# A nanobody against a STAS/SEC14 domain-containing protein

A tryptophan, with its broad double ring, sat on a strand of our target, in a region shared with helices and loops. That target was a STAS/SEC14 domain-containing protein from Flammeovirga, possibly a single domain of it, and the binder was a nanobody.

Target sequence: MKFNQIYKSDFQEIGYNESYQIIKSTWNTPINLSEKIYRQELNQYFDILKQTTPKNVLVDAVKAYYQILPETQEWMQKRSFEIHKEVNLKKMAWLVSSDLFSQMTFDQAIENLNEVVEFQLKYFDDLDDAQNWLK

Starting nanobody: QVQLQESGGGLVQPGGSLRLSCAASGSTLEYYNVGWYRQPPGKQREWVATITPEGVTVYADSVKGRFAISRDNAKNTVYLQMNDLKPEDTAVYYCNANWFIWRSWGQGTQVTVSS

The tryptophan was target Trp94. I number residues sequentially along each chain, without an antibody numbering scheme. Every structure and every change in binding here was computed, and none was measured. Each design added mutations to the best nanobody so far, which I call the baseline.

## The binder's CDR1 and CDR3 loops

Once Asn33Thr/Phe100His/Arg103Leu was in the sequence, predicted affinity was lower than at the start. The mutations changed a small polar residue in CDR1, made a CDR3 ring more polar and removed a positive charge. Neither this design nor the starting nanobody could be placed reliably on the target, so there were no contacts to explain the loss.

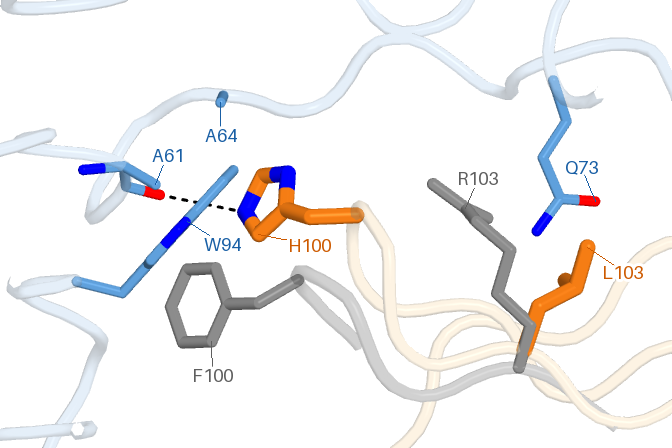
Phe100His and Arg103Leu near target Gln73 and Trp94, with the old binder laid onto the new pose, old side chains in gray, new ones in orange and target residues in blue. Dashes in these pictures mark polar contacts in a single prediction; a bond that most other predictions lack is treated as absent in the text.

The Tyr31Met/Arg103Val design was expected to bind less tightly than the baseline. It traded a CDR1 ring for a flexible chain, and the CDR3 arginine for a small hydrophobic residue. Its position on the target remained uncertain, and so did the cause.

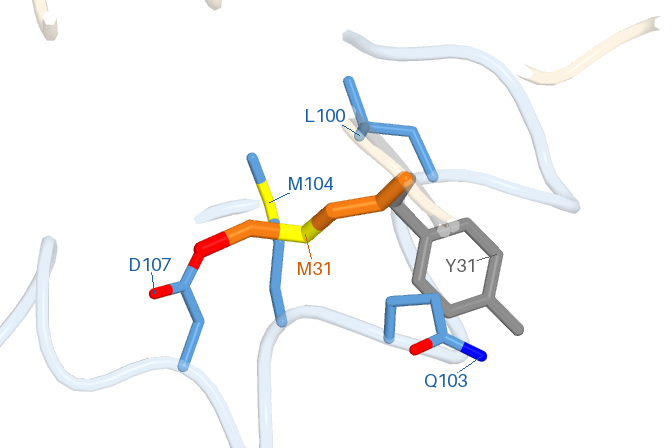
Tyr31Met near target Leu100, Met104 and Asp107, with the old binder overlaid on the new pose.

For Thr28Tyr/Tyr31Asp/Phe100Tyr, the computed guess was weaker binding. CDR1 gained a ring at one position and exchanged a ring for an acid at another, while CDR3 gained a hydroxyl. Without a trustworthy structure, I could not separate their effects.

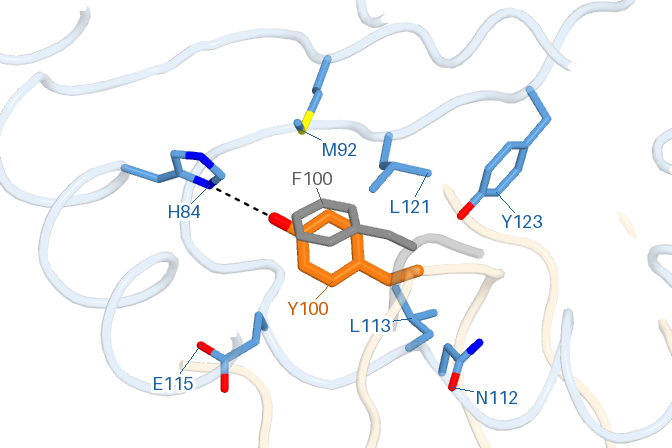
Phe100Tyr with target His84, Met92, Leu121 and Tyr123.

Had Tyr32Gly/Trp102Arg been adopted, the target would have been held more weakly, by prediction. Each loop gave up a large aromatic side chain, and again no dependable pose emerged to show what that did. The starting nanobody remained the baseline.

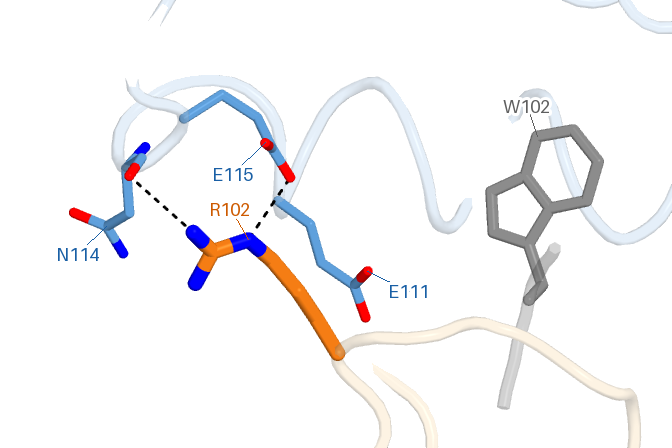
Trp102Arg near target Glu111, Asn114 and Glu115, with the old binder overlaid on the new pose.

With Asn98Arg/Phe100Tyr in CDR3, predicted affinity was far higher. Where there had been no reliable complex, there was now a well-defined one. Binder Arg98 lay against Asp107, in a target loop, and formed a salt bridge with it. Binder Tyr100 rested on the target's strand residues Met92, Trp94 and Leu121, hydrogen-bonded to target His84, and made a backbone hydrogen bond to target Tyr123.

Tyrosine plausibly suited this spot because it offered a ring for the hydrophobic surface and a hydroxyl for a polar neighbour. But it had already appeared in a poorer design, and the arginine was never tried alone, so the credit went to the pair. Both were carried forward as the new baseline.

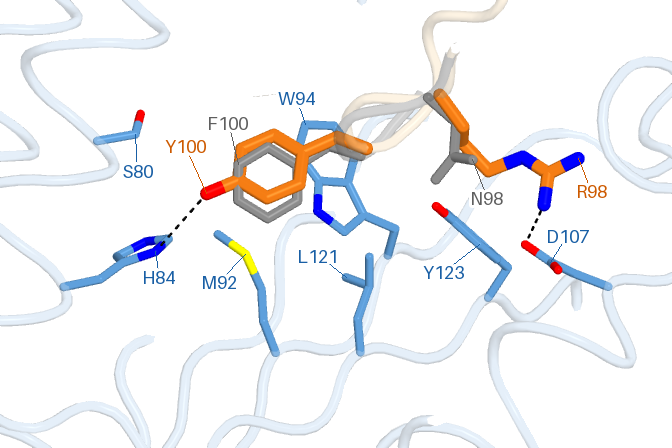
Asn98Arg and Phe100Tyr with target His84, Met92, Trp94, Asp107, Leu121 and Tyr123.

## The strands around target Trp94

The Thr28Ser/Tyr32Phe/Ile101Asp design was predicted to bind less tightly than this new baseline. In CDR1, Ser28 only grazed target Glu74, where threonine had made a firm contact. Phe32 still met target Gln77 but, having no hydroxyl, lost the hydrogen bond to target Gln73. Binder Asp101 stayed against target Trp94 and Tyr123 and gained a backbone hydrogen bond to the latter, though placing a charge against those rings may have been costly. The nanobody also shifted, taking its Trp99 off target Gln73.

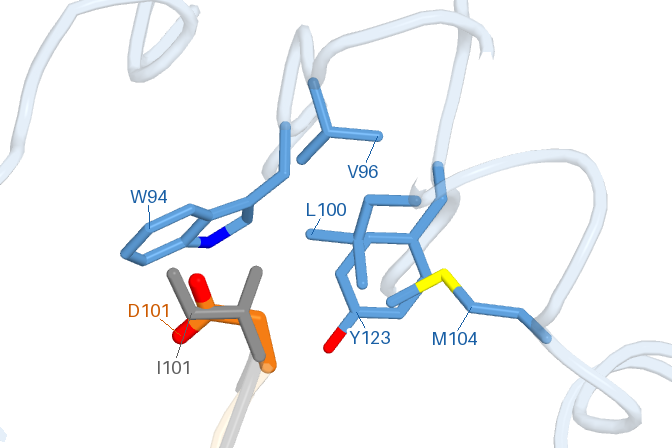
Ile101Asp with target Trp94, Leu100 and Tyr123.

My reading of the prediction for Tyr32Lys/Tyr100Gly was that binding weakened greatly. Binder Tyr32 had engaged target Gln73 and Gln77, and Tyr100 had covered target Met92, Trp94 and Leu121. Afterwards the nanobody had no convincing placement. Glycine left no side chain to cover that patch, a likely cause, although the lysine could have contributed.

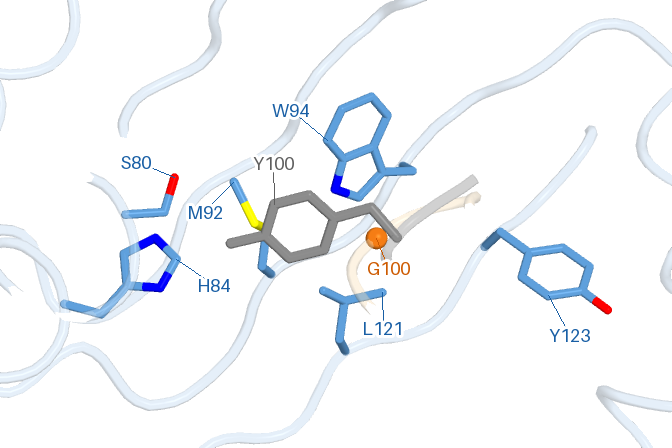
Tyr100Gly with target His84, Met92, Trp94 and Leu121.

Had we adopted Thr50Leu/Trp102Asp, the modelled hold on the target would have been far weaker. Thr50 in CDR2 had touched target Ala109, while binder Trp102 had spanned target Ile68, Met76 and Trp94. The new complex was too uncertain to read. A short acid seemed a poor substitute for a large ring among three hydrophobic partners, and the bulkier leucine may also have fitted badly.

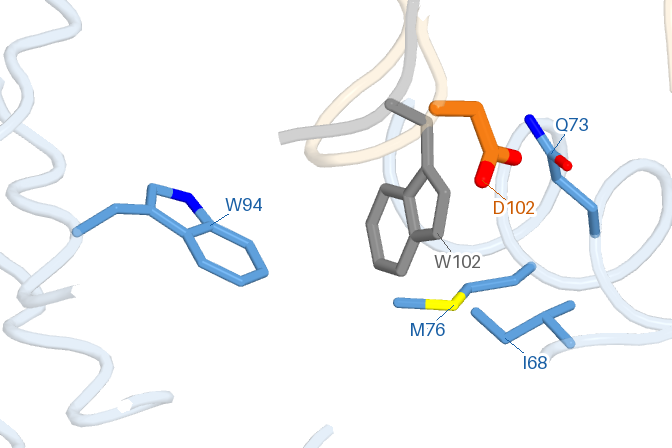
Trp102Asp near target Ile68, Met76 and Trp94, with the variant laid onto the earlier design's pose.

## CDR2 and the target's helices

Once Ser27Ala/Thr52Gln was in place, computed affinity was much lower. Binder position 27 lost its faint contact with target Glu74. In CDR2, Thr52 had leaned on target Leu113, whereas the longer glutamine merely brushed target Val117. The nanobody moved, and its framework Trp47 left target Gln108, Ala109 and Asn112. New contacts, including a salt bridge from binder Arg98 to target Glu111, apparently did not compensate.

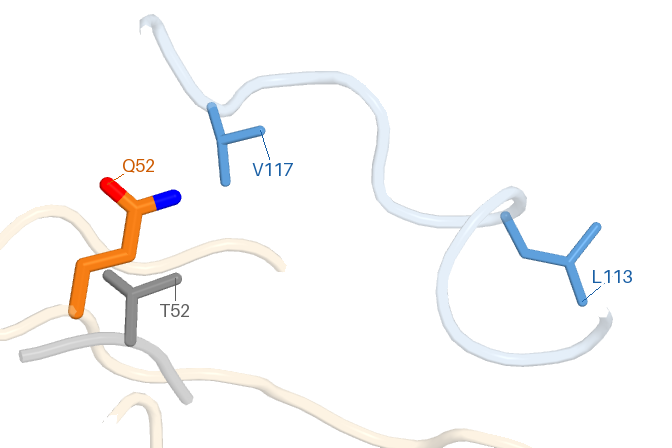
Thr52Gln with target Leu113 and Val117.

The Trp99Ile/Tyr100His design was expected to bind far less tightly than the baseline. Binder Trp99 had lain along a target helix, across Gln73, Met76 and Gln77, while its neighbour Tyr100 reached the strands. With both replaced, no reliable pose remained. I suspected that isoleucine and histidine offered too little surface to join those two regions.

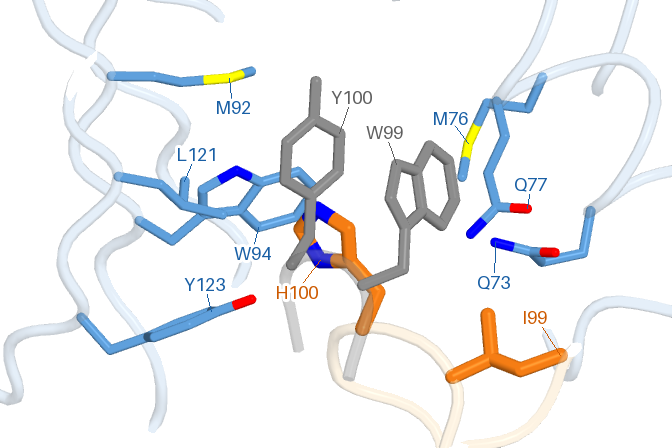
Trp99Ile and Tyr100His with target Gln73, Met76, Gln77, Met92 and Trp94.

For Val56Ile/Trp99Gln, my guess from the modelling was much weaker binding. Binder Val56 had touched target Val117, and isoleucine added just one carbon. Glutamine was the more drastic change, putting a polar chain where the ring had met the helix. That made it my main suspect, but the resulting structure was too doubtful to check.

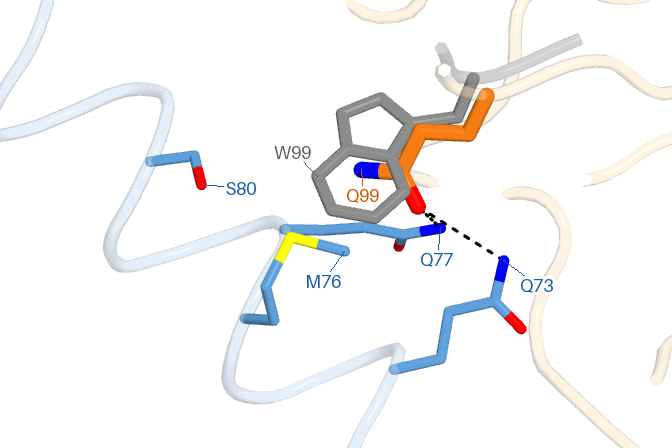
Trp99Gln with target Gln73, Met76, Gln77 and Ser80.

Had Pro53Val/Trp99Leu been kept, the predicted grip would have been far looser. Binder Pro53 had only skimmed target Phe81, though it may have shaped CDR2. Leucine kept position 99 hydrophobic, yet the nanobody again lacked a settled placement. Three replacements of Trp99 had now fared badly, each with a companion mutation, which suggested that the helix favored a broad, flat ring.

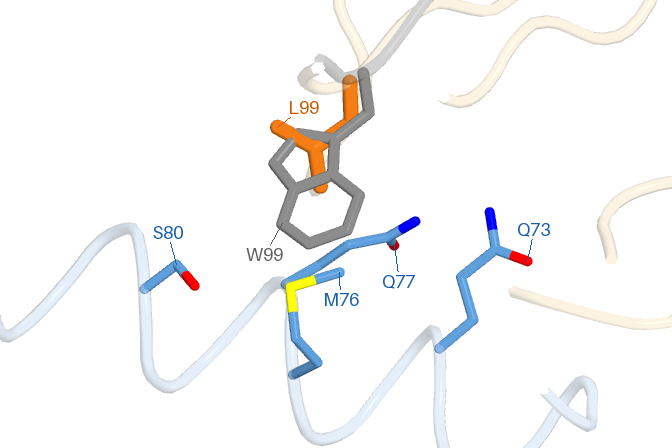
Trp99Leu with target Gln73, Met76, Gln77 and Ser80.

With Thr50Ser/Thr52Val/Ile101Thr in the sequence, predicted affinity fell sharply. Binder position 50 exchanged target Ala109 for Leu113, and Val52 reached target Val117 as well as Leu113. Binder Thr101 kept target Trp94 and Tyr123 and added target Leu100. CDR2 gained further contacts with target Phe81 and Val116, while binder Trp102 lost target Trp94. With so much gained, the contacts did not readily explain a drop this large.

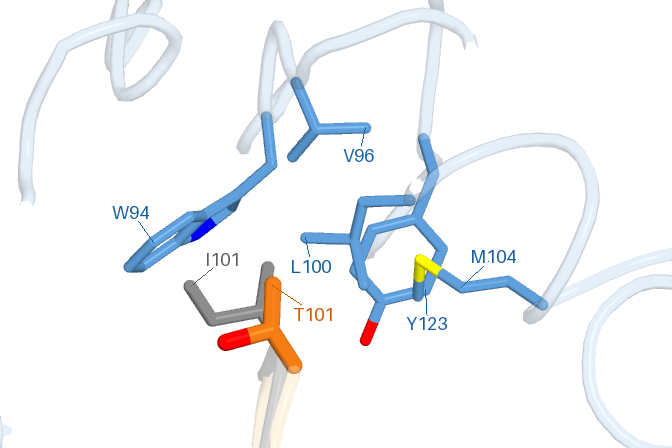
Ile101Thr with target Trp94, Leu100 and Tyr123.

## CDR1 and the helix carrying target Gln73

The Tyr32Trp/Val56Arg/Arg103Leu design was predicted to bind more tightly than the baseline. Binder Trp32 gave up tyrosine's hydrogen bond to target Gln73 and lay against both Gln73 and Gln77, perhaps because a wider ring covered the glutamines better. Binder Arg56 kept the contact with target Val117, and Leu103 kept the one with target Met104, a natural partner for a hydrophobic side chain.

Elsewhere, framework Tyr37 gained packing against target Asp107, and binder Arg98 now touched target Met104 and hydrogen-bonded to its backbone. There were losses too, as binder Trp47, Ile101 and Trp102 left target Gln108, Tyr123 and Trp94, respectively. No single mutation could claim the gain, and all three joined the baseline.

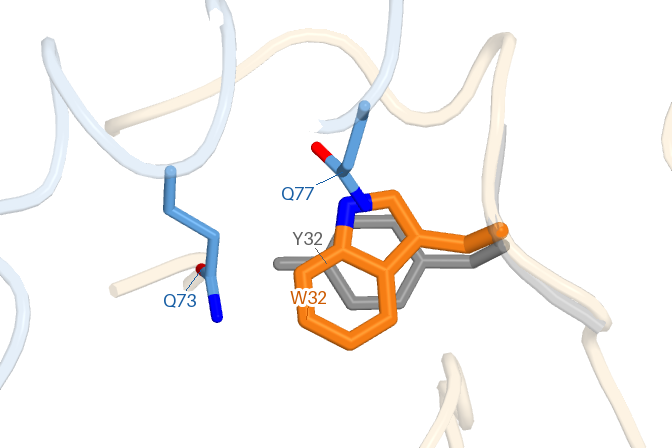
Tyr32Trp with target Gln73 and Gln77.

For Ser27Ile/Asn33Tyr, the computed guess was a large loss of binding. In the updated baseline, binder Ser27 hydrogen-bonded to target Glu74. Isoleucine's side chain could not, and only grazed target Pro70. Binder Tyr33 met target Leu113 more fully than asparagine had, but the pose changed. Despite new hydrogen bonds to target Gln73, binder Thr28 left target Glu74, and binder Tyr31 left target Lys78 and Phe81. I inferred that CDR1 had slipped out of its fit along the helix.

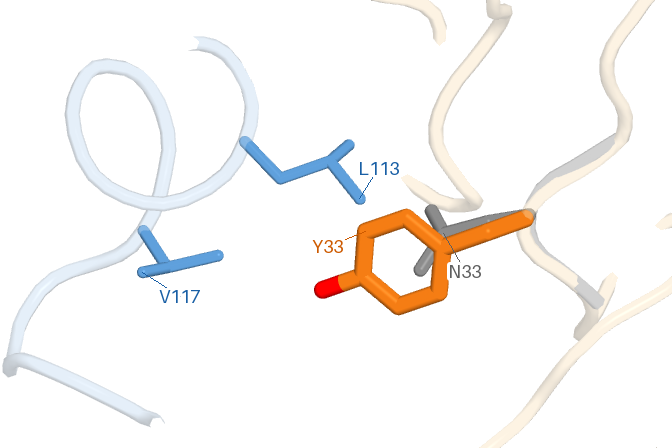
Asn33Tyr near target Leu113 and Val117, with the old binder overlaid on the new pose.

## The loop around target Asp107

Had Thr52Leu/Arg98Ile/Trp102Val been adopted, the target would have been held far more weakly in the model. Binder Arg98 had supplied the salt bridge to target Asp107, the bond to the Met104 backbone, and packing against Met104 and Ile110. Binder Trp102 had covered target Ile68, Gln73 and Met76, and Thr52 had met target Leu113. No credible pose survived, and any of the three mutations could have contributed.

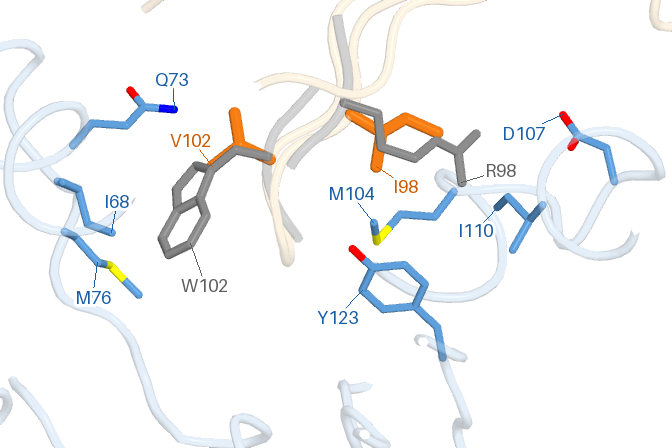
Arg98Ile and Trp102Val with target Ile68, Met76, Met104, Asp107 and Ile110.

The Tyr31Asp/Arg98Ile design was expected to bind much less tightly than the baseline. Aspartate removed the CDR1 ring that had rested on target Gln77, Lys78 and Phe81. Isoleucine could imitate the hydrocarbon stem of arginine, but not its charged, hydrogen-bonding tip. The nanobody could no longer be placed with confidence, perhaps because two separate footholds went at once.

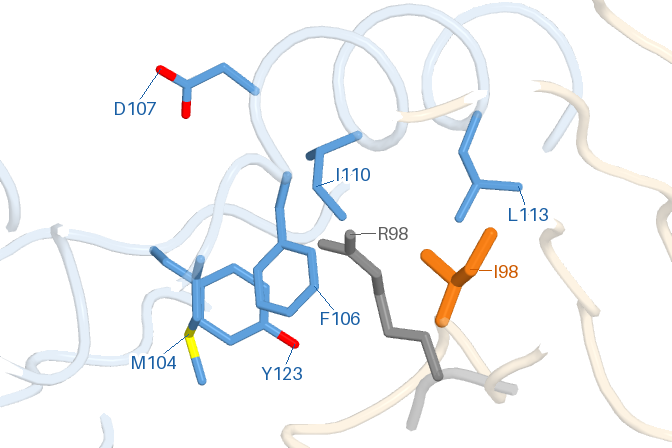
Arg98Ile with target Met104, Asp107 and Ile110.

My reading of the prediction for Asn33Lys/Arg98Leu was that binding weakened severely. Binder Leu98 touched target Met104 and Tyr123 but made none of arginine's polar bonds. Binder Lys33, where asparagine had just brushed target Leu113, took over the salt bridge to target Asp107 and the contact with Ile110. The nanobody repositioned, gaining contacts with target Ile68, Gln73 and Phe106 while CDR1 lost contacts with target Glu74 and Lys78. Supplying the charge from another loop apparently did not replace Arg98.

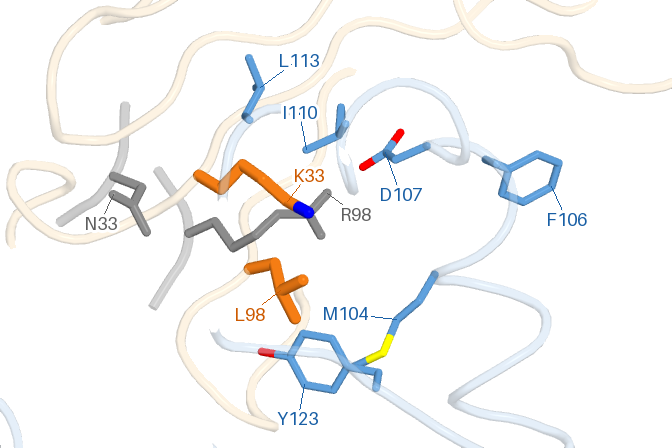
Asn33Lys and Arg98Leu with target Met104, Asp107, Ile110 and Tyr123.

## The whole interface

The best design was Tyr32Trp/Val56Arg/Asn98Arg/Phe100Tyr/Arg103Leu. It had a confidently modelled interface and was predicted to bind far better than the starting nanobody.

Final nanobody: QVQLQESGGGLVQPGGSLRLSCAASGSTLEYWNVGWYRQPPGKQREWVATITPEGRTVYADSVKGRFAISRDNAKNTVYLQMNDLKPEDTAVYYCNARWYIWLSWGQGTQVTVSS

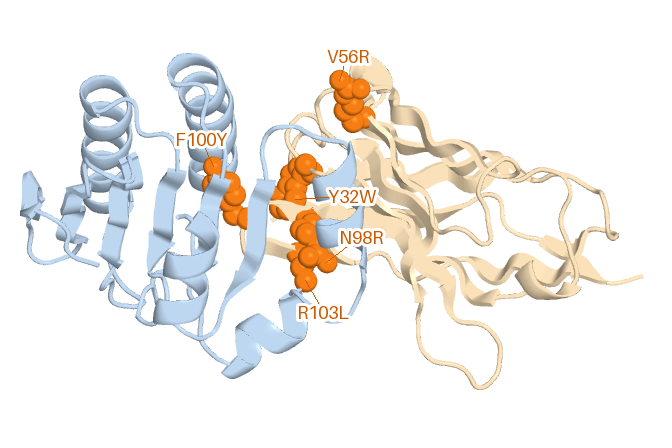
The final complex, with the target in pale blue, the binder in pale orange and the side chains that differ from the start as orange spheres.

So what did this target want? Mutations always came in groups, so each preference was an inference. The predictions favored a CDR3 with arginine at 98, reaching target Asp107 and the Met104 backbone, and tyrosine at 100, covering the patch around target Trp94 while bonding to His84. They also favored tryptophans at binder positions 99 and 102, against the target helix bearing Gln73 and Met76. Hydrophobic Ile101 and Leu103 completed the loop, the first on target Trp94 and Leu100, the second on target Met104.

Around that core, the favored design laid the rings of CDR1 Tyr31 and Trp32 along the same helix, with Ser27 bonded to target Glu74. It kept a compact Thr52 against target Leu113, and its framework Tyr37, Trp47 and Trp105 met the target between Phe106 and Asn112.

The predictions went against designs that shrank the CDR3 rings, put acids at binder positions 31, 101 or 102, enlarged position 33 or 52, or exchanged Arg98 for a hydrophobic residue. They favored keeping the nanobody seated on the helices, the strands and the Asp107 loop together, even when a shifted pose offered a new salt bridge.